Substitutions in a minibinder against the pilus assembly protein PilM

The target is PilM from Eubacteriales: MFRRDIIKKLLNIEINEDYINITTLKKLKNKVFICESIHKDLDFKLERRDEVSINDYSNKIAQYIKYELGKLKKSYKNVNFNIQNEDIITRNIDILNIKKKKDIIKLIEFEIAQHIPIDINKYLIKYKIIDSNKETIKVQVILFPIYFIKILKNVSKILNLKPKEININFDILQKFISLNLIDNFQTYGTFIECKQRKFIVNIVKDNQIYESHILSRTVQSYESIYSSIKKHTNVYYYGYKDPFIYEFLKEDFNLQCLELKNSIKIIKDKNEIKEDSIKYINSIGMII

The starting binder has 64 residues: MDENDPRVKVQRVKKELLRRYPERLARYTPREKFILKVKVAMRFIKEGRDLDDAIDEVAREKGF

Predicted starting complex, target first:
Amino acid sequence: MFRRDIIKKLLNIEINEDYINITTLKKLKNKVFICESIHKDLDFKLERRDEVSINDYSNKIAQYIKYELGKLKKSYKNVNFNIQNEDIITRNIDILNIKKKKDIIKLIEFEIAQHIPIDINKYLIKYKIIDSNKETIKVQVILFPIYFIKILKNVSKILNLKPKEININFDILQKFISLNLIDNFQTYGTFIECKQRKFIVNIVKDNQIYESHILSRTVQSYESIYSSIKKHTNVYYYGYKDPFIYEFLKEDFNLQCLELKNSIKIIKDKNEIKEDSIKYINSIGMII
Amino acid sequence: MDENDPRVKVQRVKKELLRRYPERLARYTPREKFILKVKVAMRFIKEGRDLDDAIDEVAREKGF
Repeated sequence: MFRRDIIKKLLNIEINEDYINITTLKKLKNKVFICESIHKDLDFKLERRDEVSINDYSNKIAQYIKYELGKLKKSYKNVNFNIQNEDIITRNIDILNIKKKKDIIKLIEFEIAQHIPIDINKYLIKYKIIDSNKETIKVQVILFPIYFIKILKNVSKILNLKPKEININFDILQKFISLNLIDNFQTYGTFIECKQRKFIVNIVKDNQIYESHILSRTVQSYESIYSSIKKHTNVYYYGYKDPFIYEFLKEDFNLQCLELKNSIKIIKDKNEIKEDSIKYINSIGMII
Repeated sequence: MDENDPRVKVQRVKKELLRRYPERLARYTPREKFILKVKVAMRFIKEGRDLDDAIDEVAREKGF
């Protein structure tokens, strides 16, 4: 009787404010294959958050995706999404360590309302307890805009695809850290994701993302990145190569590409890739 | 090597700043030098301006 290795297949779509990335992947044991990768710039944006504008935007996005999916060699039934934009709010907050854990979400809402001028009812709240003592707990909170969930559902419905997983780049990075999959990383570091028009800067302490910032590509943002890096610590970058980060920052810091440990092999065009995997990190995280 | 390659352009920014203002750069901290290079590179590479003009404008802002 022959055993058959299980091949996991994935269609992953990254939706950003100014582009989409469509990646098809396969996973067989410890190998992740980057099968197809499509980048499409968007020439429109969501200006208003009303239902009509959300529906119009969803239709436009779906048209772009449908056209590119028609170029793929295979059809898919399921889809994963990864996203990161500045309307997603991440915070580490301290709240009272109460015995009734079912009331934790109410404490989070109360604490957020005191410090962030948002309408909390327009967000889904996810949280993780990352530290605790007798008097307080430290909670990592993600506020995810409901309007964007509607966009993802509308797009999936238009494309006749079943959404299986929705993730943010913040949690994808945390997944790699928690699984100890990042090469030459131990407990502390600065991670810079270079997107087309923005940076995501994550400060990691004790294997937990401690700070997360989404920054525009301005002089002030580059200055902020420089000032946020702790001396004598490693800096990891991924996403698109940014020559200002890659060439200027490495003069003063130990800068390296985010590479995965040898326990996971990334294959594209029949070749194992290491440094070139940096633009696929988020989609790889969606299949592991 | 293609002179329109952003990596080549970034090296030109570094080299030309050092050539024109070696004494000023020697007095700058690493952070100040980083910011100076970014300001020039933004004008030269992102805005597509002439390198000498980009340096002149940034130098004028800094009082060189």

The site spans two mostly helical stretches of the target, Arg217 to Ser227 and Pro243 to Asp252. It combines the aromatic rings of Tyr222, Tyr226, Phe244 and Phe248 with the acidic side chains of Glu223, Glu247 and Glu251. The binder meets it with helices 1 and 3. Every structure and every effect on binding described here is predicted by computation, not measured. Each design is compared with the baseline, meaning the best design so far.

Arg31→Asp, in binder helix 3, ranks far lower than the start. The arginine lies against target Tyr226, hydrogen-bonds to it through the backbone, and also forms a salt bridge with target Glu223 and a hydrogen bond to Ser227. With aspartate, the model cannot place the binder reliably. The likely cause is that a short acid both loses the arginine's reach and repels Glu223.

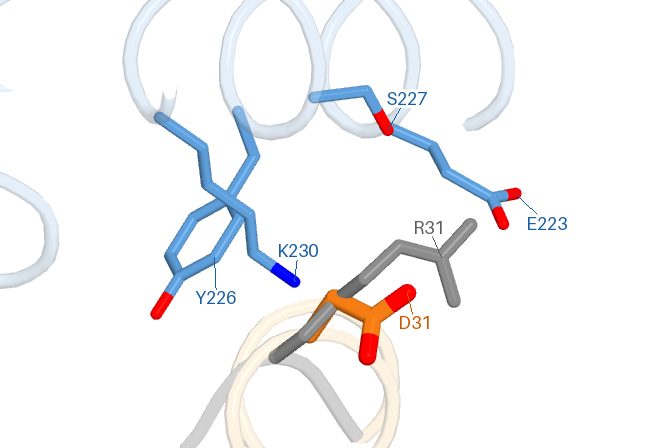
Arg31→Asp, with the old side chain in gray, the new one in orange, and target Glu223, Tyr226, Ser227 and Lys230 in blue. In every panel, a dashed line is a polar contact in that particular model; some don't hold up in repeat predictions, and the text doesn't count them.

Lys37→Leu, also in helix 3, is predicted to bind far worse. The lysine rests against target Phe248 while its amino group pairs with target Glu251. No dependable complex emerges for the variant. Leucine could in principle cover the ring but cannot form the salt bridge, which suggests that the charge matters.

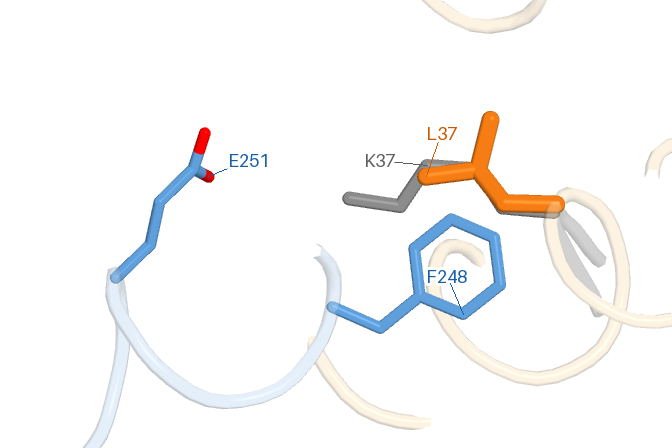
Lys37→Leu beside target Phe248 and Glu251.

Lys37→Ile scores far below the baseline, and its binding geometry is likewise uncertain. Isoleucine branches closer to the backbone than leucine, so two different hydrophobic shapes give the same result. Their shared inability to pair with target Glu251 is the simplest explanation.

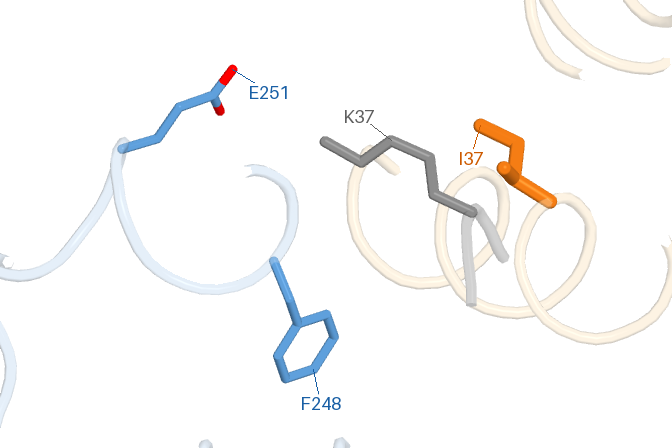
Lys37→Ile with target Phe248 and Glu251.

Arg31→His ranks lower. Histidine still touches target Glu223 and Tyr226 and keeps the backbone hydrogen bond, but the salt bridge and the bond to Ser227 disappear. A mostly neutral ring would give up the attraction without adding repulsion, which may be why it costs less than aspartate.

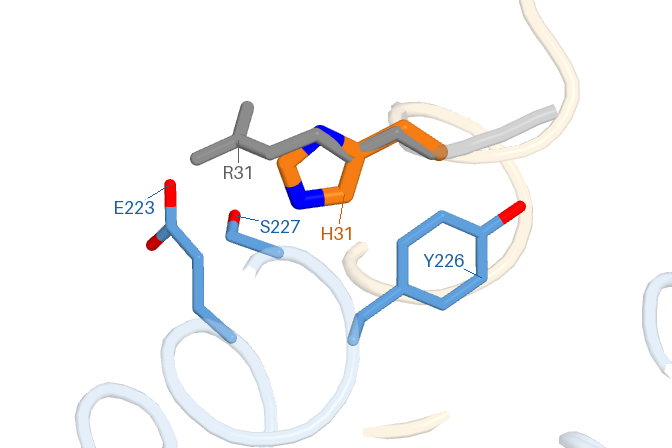
Arg31→His near target Glu223, Tyr226 and Ser227.

Phe34→Val, in helix 3, is strongly disfavored by the calculation. The phenylalanine nestles among target Tyr222, Tyr226, Phe248 and Leu249. Valine is probably too small to span that hydrophobic group, and it is also a poorer helix former. The model settles on no convincing arrangement, and the start remains the baseline.

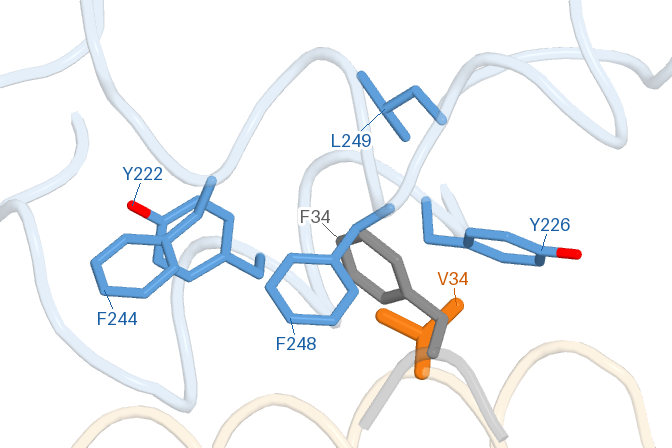
Phe34→Val among target Tyr222, Tyr226, Phe244, Phe248 and Leu249.

Lys46→Met, farther along helix 3, is predicted to bind better. The lysine touches target Phe244 but holds its positive charge close to target Arg217. Methionine keeps the ring contact without that charge, so relief of repulsion is a plausible reason. Elsewhere, binder Met42 gains target Tyr222, binder Gln11 loses its hydrogen bond to target Glu247, and binder Val38 loses contact with target Val219 and Phe248. This design becomes the baseline.

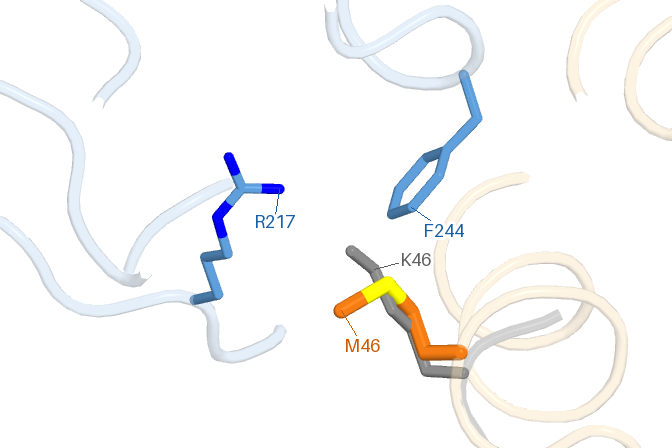
Lys46→Met alongside target Arg217 and Phe244.

Adding Lys39→Glu in helix 3 ranks higher than that baseline. Both side chains touch target Val219, and the only gain is between binder Met46 and target Pro243, so the contacts explain little. The charge reversal might suit target Arg217 at a distance, or the binder's own basic residues, but no new salt bridge to the target appears. Met46 and Glu39 are both carried forward.

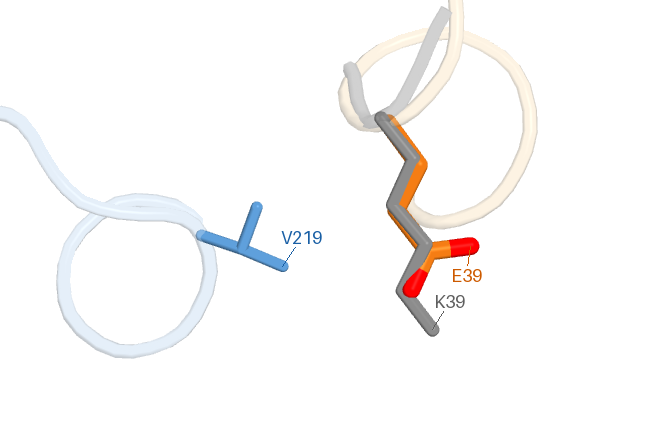
Lys39→Glu next to target Val219.

Met42→Phe makes the design less likely to bind, by the model. This helix 3 methionine sits against target Tyr222 and Phe244. Phenylalanine keeps both and also reaches target Thr218 and Val219, while binder Glu39 loses its contact with Val219. The rigid ring may crowd a space that a flexible chain fits comfortably, so touching more of the target need not help.

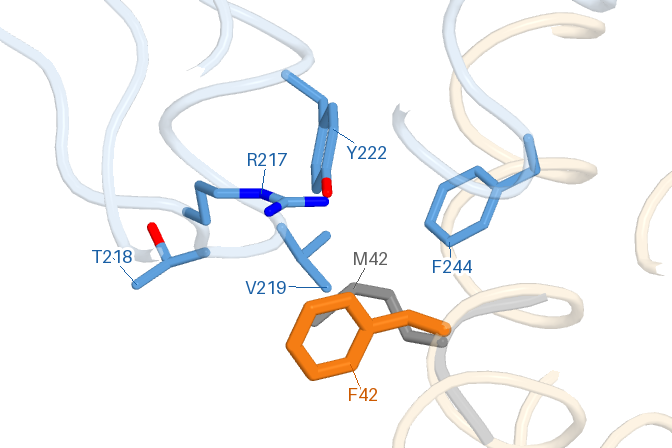
Met42→Phe amid target Arg217, Thr218, Val219, Tyr222 and Phe244.

Gln11→Arg, in helix 1, scores below the baseline. Arginine might seem a natural partner for target Glu247, but the glutamine no longer has a persistent target contact in this background, and the arginine makes none either. Binder Lys14 loses its packing against target Glu251, so the effect may be indirect.

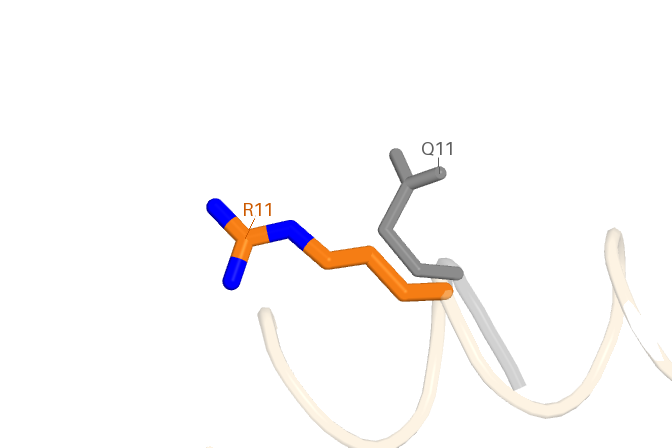
Gln11→Arg, with no target residue near enough to draw.

Arg31→Asp, now combined with Met46 and Glu39, is predicted to bind far worse. The baseline arginine still pairs with target Glu223, leans on Tyr226 and hydrogen-bonds to Ser227, and the variant again has no trustworthy placement. The gains farther along the helix apparently cannot offset an acid here.

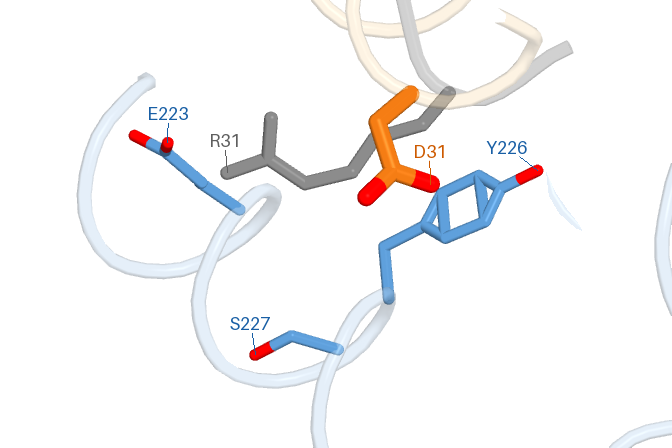
Arg31→Asp with target Glu223, Tyr226 and Ser227.

The calculation disfavors Pro6→Ile, in helix 1. Either residue touches target Pro243, and the variant adds a salt bridge from binder Glu3 to target Lys241. However, binder Arg7 parts from target Glu247, and binder Ile45 from target Pro243 and Phe244. Proline restricts the backbone, so replacing it may shift how both helices sit.

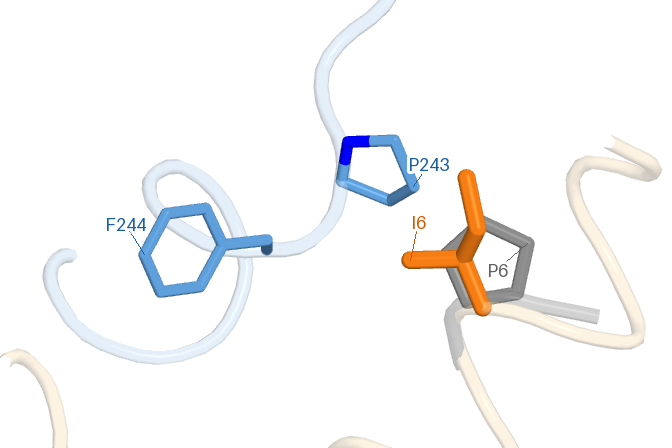
Pro6→Ile near target Pro243 and Phe244.

Val38→Ile, in helix 3, ranks lower. In this baseline the valine contacts target Val219, Tyr222 and Phe244, and isoleucine adds Phe248. Meanwhile binder Ile45 and Met46 lose target Pro243, and binder Arg7 loses target Glu247. The extra carbon may act as a wedge that loosens the fit elsewhere.

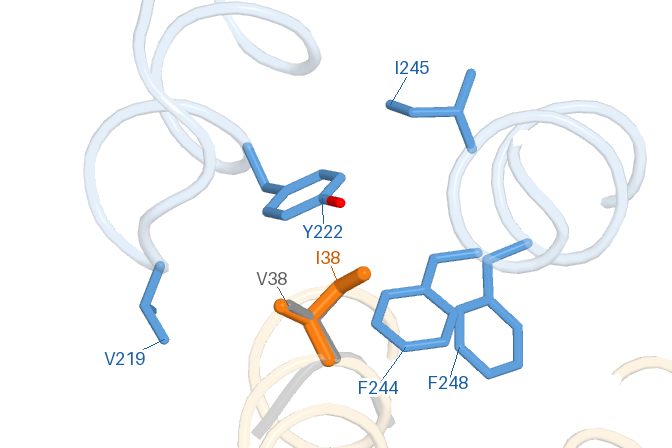
Val38→Ile among target Val219, Tyr222, Phe244, Ile245 and Phe248.

Lys37→Ile on the current baseline is far less likely to bind, by the model. The lysine's contact with target Phe248 and salt bridge to Glu251 give way to a poorly defined complex. Seeing this in both backgrounds strengthens the case for a long, positive side chain.

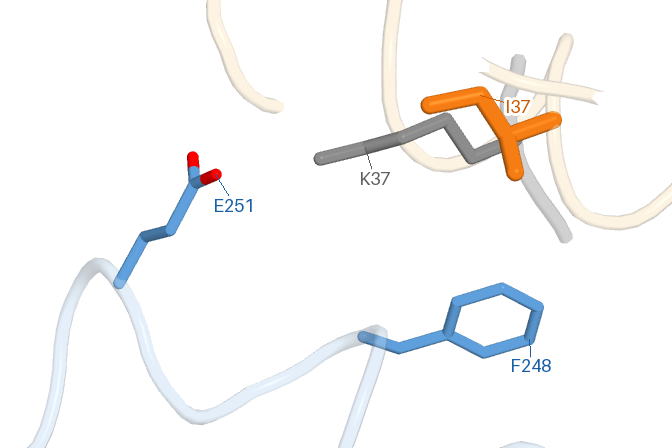
Lys37→Ile shown against target Phe248 and Glu251.

Ala41→Val, in helix 3, scores far below the baseline. Both residues meet target Phe244 and Phe248, but the surroundings rearrange. Binder Val38 trades target Phe244 for Phe248, binder Met42 loses target Tyr222, and binder Val10 loses target Glu247. Alanine probably lets the helix approach the rings more closely than a branched side chain allows.

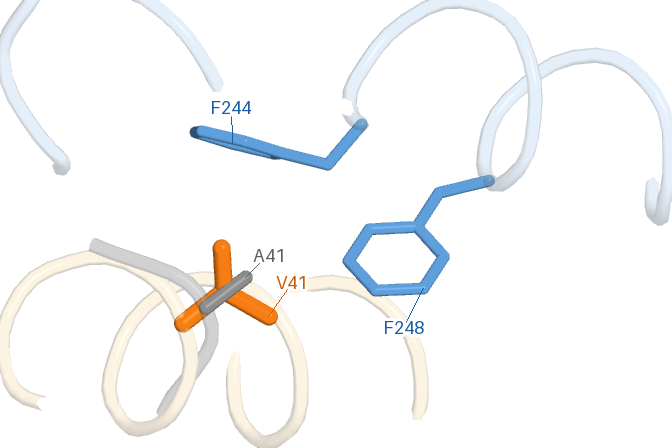
Ala41→Val facing target Phe244 and Phe248.

The best design overall is Lys39→Glu + Lys46→Met, which ranks far higher than the start and has a confidently predicted interface.

Its sequence is: MDENDPRVKVQRVKKELLRRYPERLARYTPREKFILKVEVAMRFIMEGRDLDDAIDEVAREKGF

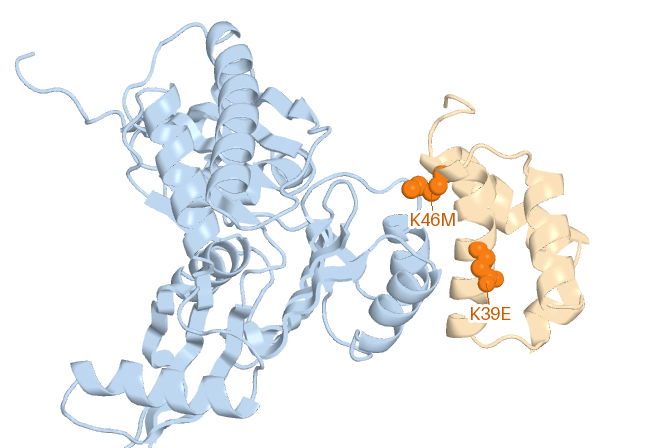
The final complex, with the target in pale blue, the binder in pale orange, and binder Glu39 and Met46 as orange spheres.

For this target, the predictions favor a closely fitted hydrophobic face on binder helix 3, supported by long, positive side chains. Binder Arg31 pairs with target Glu223, and binder Lys37 with target Glu251, which also meets the unvaried Lys14 of helix 1. Against the target's aromatic rings, the preferred binder residues among those tried are a large phenylalanine at 34, a compact valine at 38, a small alanine at 41 and a flexible methionine at 42. Near target Arg217, uncharged methionine is favored over lysine at binder position 46. Binder Glu39, Pro6 and Gln11 are also preferred, for less clear reasons. By these predictions, the things to avoid are removing the salt bridges at binder positions 31 and 37, bringing like charges together, shrinking position 34, and adding bulk at 38, 42 or especially 41.